Scientist: The target is the ENTH domain of the putative clathrin assembly protein At5g10410 from Arabidopsis thaliana. The site is a mostly helical surface, faced by a 94-residue minibinder.

Target sequence: FGSTAVKYIHLALLKSTTRTPNKPPNSDYVSAVISYSNSRYAPAAFSAALWRLRVTKNAIVATKSLIVIHKLIKSSRDKFEGLGHGRNNLKLNEFSDKSSNLTLELSQWIRWYGQYLDRLSWVPKVLGSFP

Starting binder: SEAEKAVKKVLELIELFEETVEVGRETLRKSFIKEKAYRKFKRRTLDRIDDLLDRAKKALKKGDSKKVKRLIRKVFALFDKAAPVTFKAIARNQ

The two are predicted to dock like this:
């Protein structure tokens, strides 16, 4: 079971999280992924981005994946529940890309930004229960 | 009570973001090439986030939930700005 939309989401995600340093995620492909953030395919978009982040050993790919995840969180009103909710989350990632001094510095940034995104994903629940 | 539980959860969220700012200061100081660029970034984002979080705690103690929510949303806006700026600074160190 795989839909054309799910396959397209994966392709757009791969194209937006390339190894190319000093270039941001491709805006057209990022927009394509984000366009699913309020549809029935939002869980698939979050899952694809999380999987990309968790399997990569490349700091550039991890950074771009985090940027996409951040944009998904900001654009999704109701689809937060998959990120870090009772499952492995970004704060348990001991990411380290030792290829160079740059990627070592990015690895620290990646762990910090992942911690922020994990905490950000809980905010709607906390504020929603706060009168 | 349920109200006290809700207040406790909001306080915990604020304290988690305070920790995130402190970790960010350690991490981002090491990432900038020039001390002056880091100091400008810290003042405009991280220190401002701390101020907003302190104001949010004060508003929480006064029971002003609308102000608490507004201040927390401003914290999000500043964190959102901080991440791209720090990535660019790190990438330009190549």
């Amino acid at each position: 079971f795989g839909s054309t939309a799910v396959k397209y989401i994966h392709l757009a995600l791969l194209k937006s999280t390339t190894r190319t340093p000093n270039k941001p995620p491709n805006s057209d492909y990022v927009s394509a992924v984000i366009s699913y953030s309020n549809s029935r395919y939002a869980p698939a978009a979050f899952s694809a981005a999380l999987w990309r982040l968790r399997v990569t050993k490349n700091a550039i790919v991890a950074t771009k994946s985090l940027i996409v995840i951040h944009k998904l969180i900001k654009s999704s009103r109701d689809k937060f529940e998959g990120l870090g909710h009772g499952r492995n989350n970004l704060k348990l990632n001991e990411f380290s890309d030792k290829s160079s001094n740059l990627t070592l510095e990015l690895s620290q940034w990646i762990r910090w930004y992942g911690q922020y995104l994990d905490r950000l994903s809980w905010v709607p629940k906390v504020l929603g229960s706060f009168p | 009570s349920e109200a006290e539980k809700a207040v406790k959860k909001v306080l915990e969220l604020i304290e988690l973001f305070e920790e995130t700012v402190e970790v960010g200061r350690e991490t981002l100081r090491k990432s900038f090439i020039k001390e002056k660029a880091y100091r400008k970034f810290k003042r405009r984002t991280l220190d401002r986030i701390d101020d907003l979080l302190d104001r949010a705690k004060k508003a929480l103690k006064k029971g002003d939930s609308k102000k608490v929510k507004r201040l927390i949303r401003k914290v999000f806006a500043l964190f959102d700005k901080a991440a791209p700026v720090t990535f660019k600074a790190i990438a330009r160190n190549q």

Colleague: The structures here are generated by a model, and each swap's effect on binding is predicted from them, not measured.

Scientist: The first variant changes the binder's L to I at position 60 and R to Y at position 92. L60 rests against target F130, while R92 grazes target N22. What happens?

Colleague: It ranks lower than the start, which remains the parent sequence. Y92 lies against target N22, K23 and P24, but I60 has no lasting contact. Losing that grip on F130 may outweigh the gain, though either swap could be responsible.

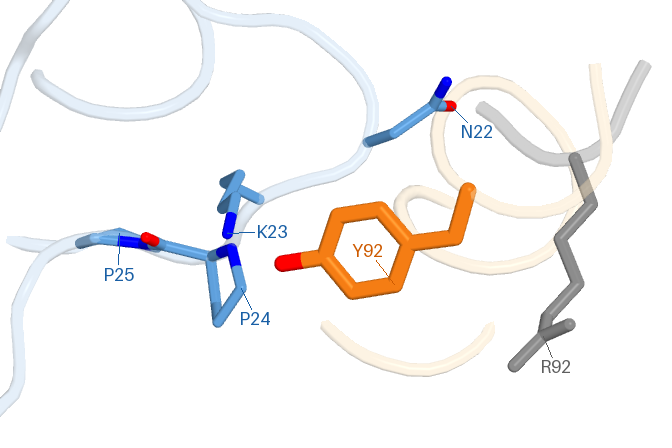
R to Y at position 92 near target N22, K23 and P24, with the old binder overlaid on the new pose, the old side chain gray, the new orange and target residues blue. The close-ups each come from a single predicted structure, whose polar contacts are dashed; a bond that most other predictions lack is treated as absent in the text.

Scientist: What about Q to N at position 94? This terminal glutamine hydrogen-bonds to target N22 and touches L102.

Colleague: The swap is expected to help, and it enters the parent sequence. N94 leaves target N22, nestles against N101 and L102, and hydrogen-bonds to E105 and the L102 backbone. The shorter amide probably fits these neighbours better.

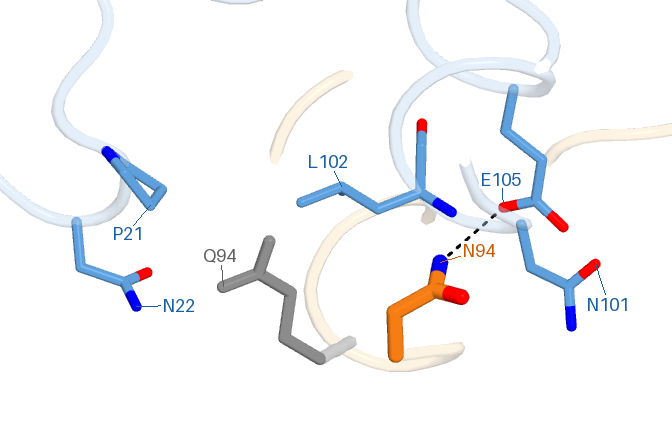
Q to N at position 94, with target N22, N101, L102 and E105.

Scientist: Next come V to A at position 7, Y to W at position 38 and F to I at position 76. Only F76 consistently touches the target, at L120, V123 and P131.

Colleague: This variant is predicted to bind far better, and all three swaps carry forward. I76 keeps target L120 and V123 and adds a backbone hydrogen bond to Y116, while A7 and W38 make no regular contact. A smaller hydrophobic side chain may let the third helix settle better, but the swaps' contributions cannot be separated.

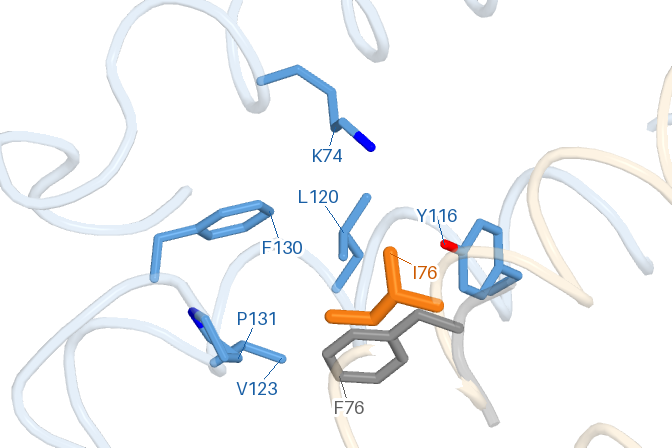
F to I at position 76, with target Y116, L120 and V123.

Scientist: And T to A at position 27, where the first helix just brushes target Q108 and W112?

Colleague: It is predicted to be harmless but no real help, so the parent sequence stays. A27 sits against both residues, suggesting that threonine's hydroxyl is dispensable.

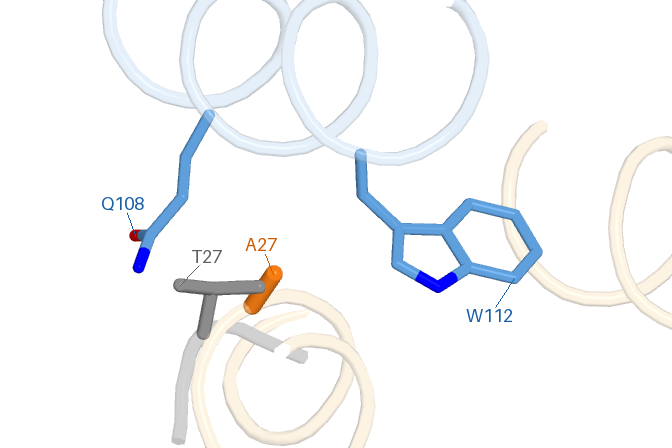
T to A at position 27, beside target Q108 and W112.

Scientist: Take E to K at position 19 with F to I at position 79. E19 forms a salt bridge with target R119, and F79 leans on target W112 and Y116.

Colleague: The modelled interface deteriorates, so neither is kept. K19 hardly reaches target R119, and I79 holds only Y116. Placing a positive charge near arginine and removing an aromatic contact could each be costly.

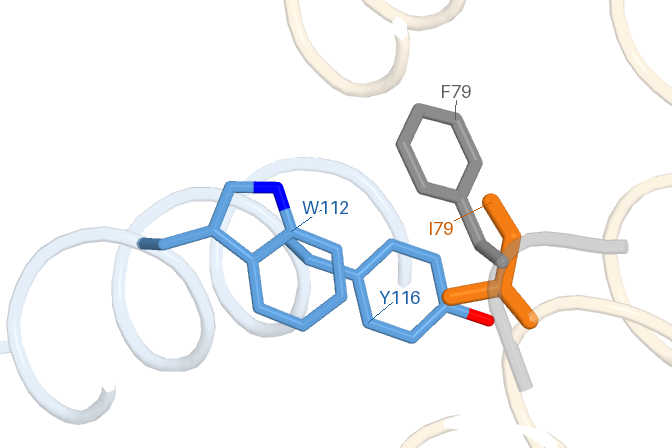
F to I at position 79, beside target W112 and Y116.

Scientist: How about E to Y at position 12, E to Q at position 19 and A to F at position 83? The glutamates form salt bridges with target R87 and R119 respectively. A83 touches target Y113 and makes a backbone hydrogen bond to W109.

Colleague: The variant ranks about level, and the parent sequence stands. Hydrogen bonds replace both bridges, Y12 reaches target W122, and F83 meets target W109, W112, Y113 and Y116. Binder T20 and F79 lose their packing against W112, so gains and losses may cancel.

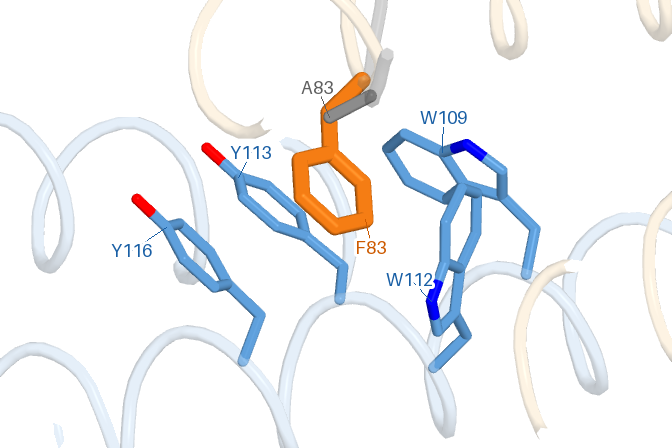
A to F at position 83, among target W109, W112, Y113 and Y116.

Scientist: Another variant pairs R to F at position 73 with A to V at position 83. R73 touches target P131, and A83 again meets target W109 and Y113.

Colleague: Predicted binding is much the same, and neither is adopted. F73 spans target S129 to P131, and V83 contacts target W109, W112 and Y113. Extra hydrophobic contact here apparently adds little.

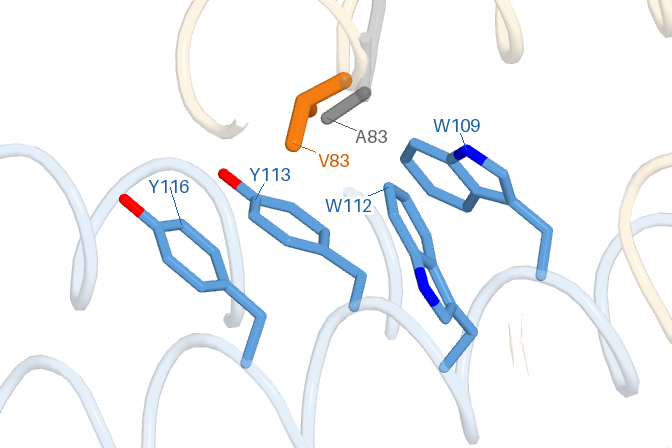
A to V at position 83, among target W109, W112 and Y113.

Scientist: Consider K to R at position 69, I to M at position 76 and A to F at position 83. On the target, K69 engages L127, I76 meets Y116, L120 and V123, and A83 meets W109 and Y113.

Colleague: The ranking hardly moves, leaving the parent sequence in place. R69 adds a hydrogen bond to the backbone of target F130, and M76 keeps isoleucine's partners. F83 again reaches target W112 as binder T20 and F79 lose packing there, perhaps merely trading contacts.

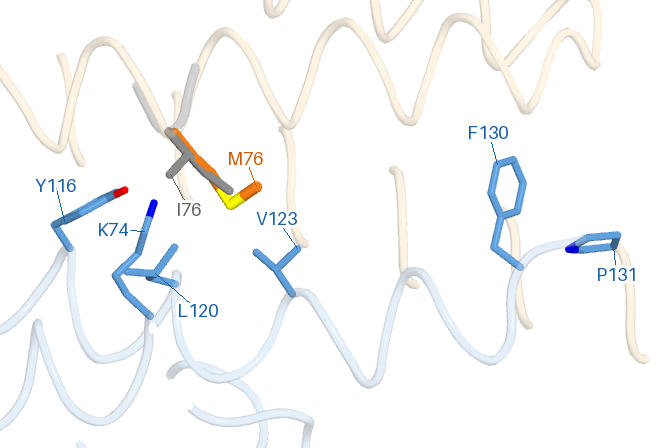
I to M at position 76, with target Y116, L120 and V123.

Scientist: What of E to Y at position 12 with V to D at position 23? E12 pairs with target R87, and V23 rests on target W112.

Colleague: Together they are expected to make little difference, and are not retained. Y12 hydrogen-bonds to target R87 and touches W122, while D23 hydrogen-bonds to target Q115. These may compensate for the lost salt bridge and packing.

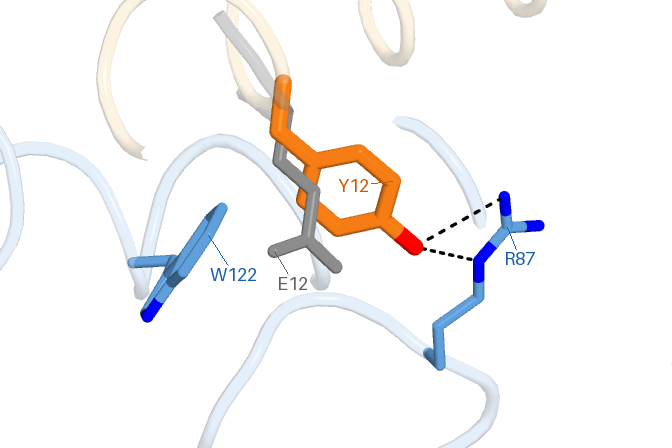
E to Y at position 12, beside target R87 and W122.

Scientist: Now T to A at position 27 comes with K to M at position 42. T27 skims target Q108 and W112, while K42, in the second helix, has no settled target partner.

Colleague: The modelled interface improves slightly, making this the parent sequence. A27 contacts target Q108 and W109, and M42 lies against target W109 and W112. Since the alanine alone is neutral, methionine's flexible, nonpolar chain on the tryptophans plausibly supplies the gain, possibly in concert with A27.

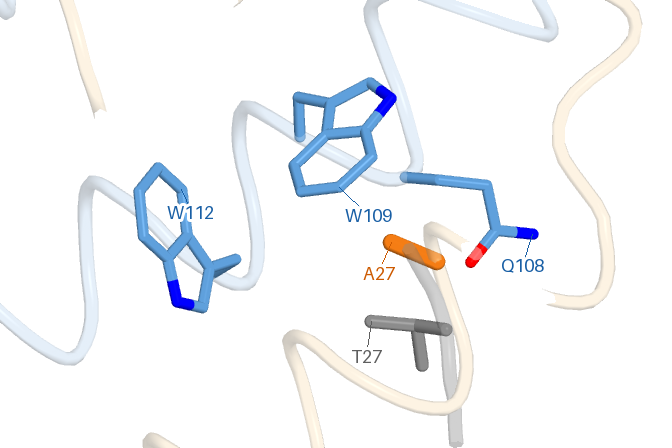
T to A at position 27, with target Q108, W109 and W112.

Scientist: What follows from A to P at position 27 and F to A at position 32? A27 touches target Q108 and W109. F32, in a loop, touches target N101 and makes a backbone hydrogen bond to E105.

Colleague: The pair is predicted to be harmless, without displacing the parent sequence. P27 keeps both partners, and A32 keeps the backbone bond but loses target N101. The phenyl ring seems to contribute little.

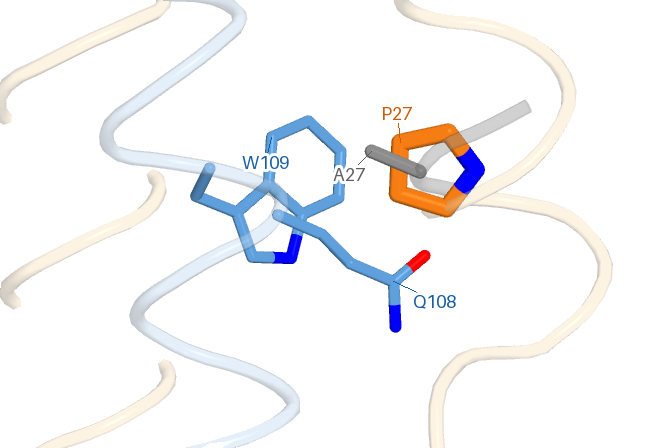
A to P at position 27, beside target Q108 and W109.

Scientist: Then there is L to S at position 16 with A to V at position 83. L16 lies against target R87, R119 and W122, and A83 now against target W112 and Y113.

Colleague: This ranks alongside the parent sequence, which stays. S16 retains only target R119, with a hydrogen bond, and V83 keeps alanine's neighbours. The polar contact may offset some lost packing.

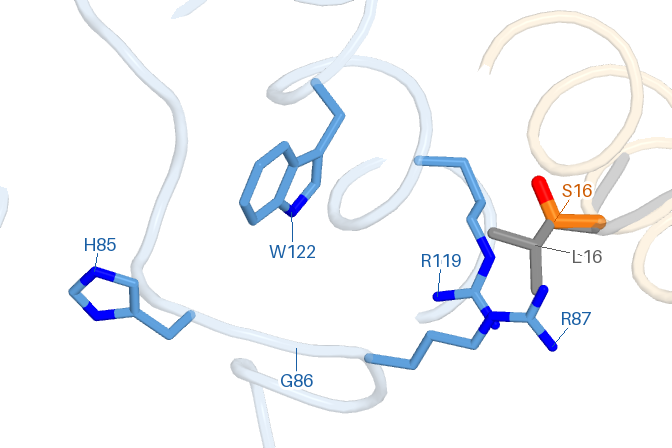
L to S at position 16, near target R87, R119 and W122.

Scientist: And F to A at position 32, W to Y at position 38 and L to F at position 46? On the target, F32 meets N101 and E105, W38 now rests on W109, and L46 grazes W112.

Colleague: No clear change in binding is predicted, so none carries forward. A32 keeps its backbone bond to target E105, Y38 scarcely reaches W109, and F46 covers W109 and W112. One aromatic contact may be replacing another.

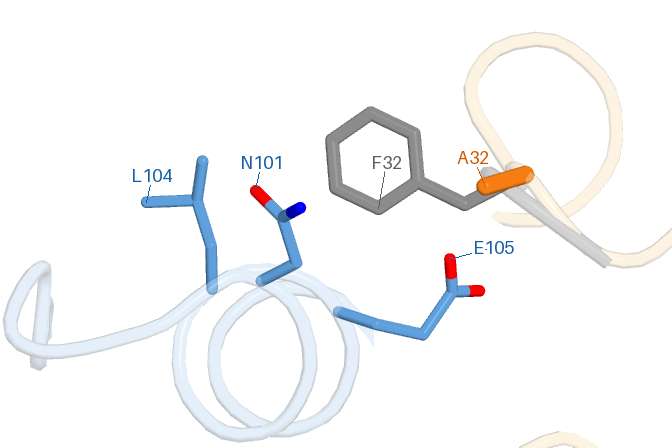
F to A at position 32, near target N101, L104 and E105.

Scientist: How do A to F at position 27 and N to Y at position 94 fare? A27 touches target Q108 and W109, and N94 now only target L102.

Colleague: They are expected to hurt, and are dropped. F27 adds target W112, and Y94 adds target N101 and E105, but binder A6 and V10 lose target F130, and binder L28 loses W109. The larger rings may shift the binder, though neither is assessed alone.

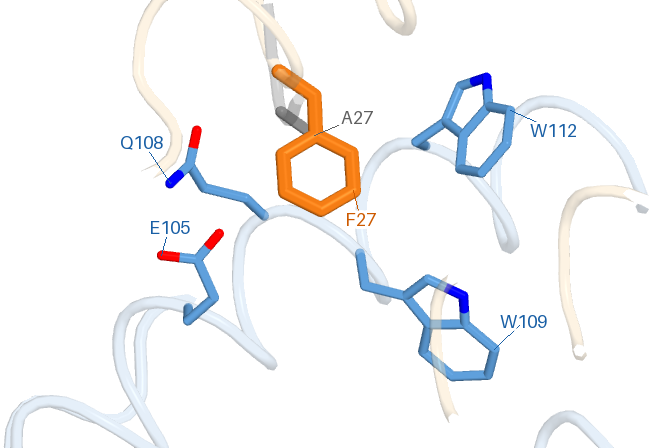
A to F at position 27, with target Q108, W109 and W112.

Scientist: Which design ranks highest overall?

Colleague: The one carrying A7, W38, I76, N94, A27 and M42, which is predicted to bind far better than the start, with a confidently modelled interface.

Its sequence is: SEAEKAAKKVLELIELFEETVEVGREALRKSFIKEKAWRKFMRRTLDRIDDLLDRAKKALKKGDSKKVKRLIRKVIALFDKAAPVTFKAIARNN

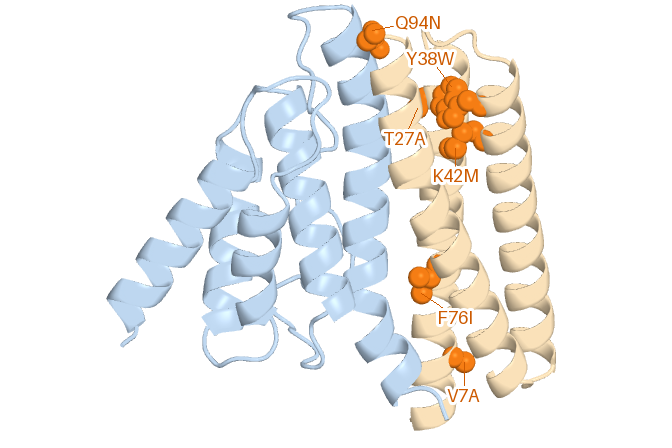
The final complex, with the target pale blue, the binder pale orange and side chains that differ from the start as orange spheres.

Scientist: So what does this target want from a binder?

Colleague: The predictions favor a long hydrophobic face with well-placed acids. Binder A6, V10, L60 and V68 surround target F130, and a medium-sized nonpolar residue at binder position 76 meets target L120 and V123. Binder M42, F79, F87 and I90 cover the aromatic-rich patch around target W109 and W112. Binder E12, E19 and D80 pair with target R87, R119 and K74, and a short amide suits binder position 94.

Extra bulk at binder position 83 brings no evident gain in the combinations tried. The binder pairings to avoid are I60 with Y92, K19 with I79, and F27 with Y94. Each gives up existing contacts, and the predictions favor preserving those over simply adding larger rings.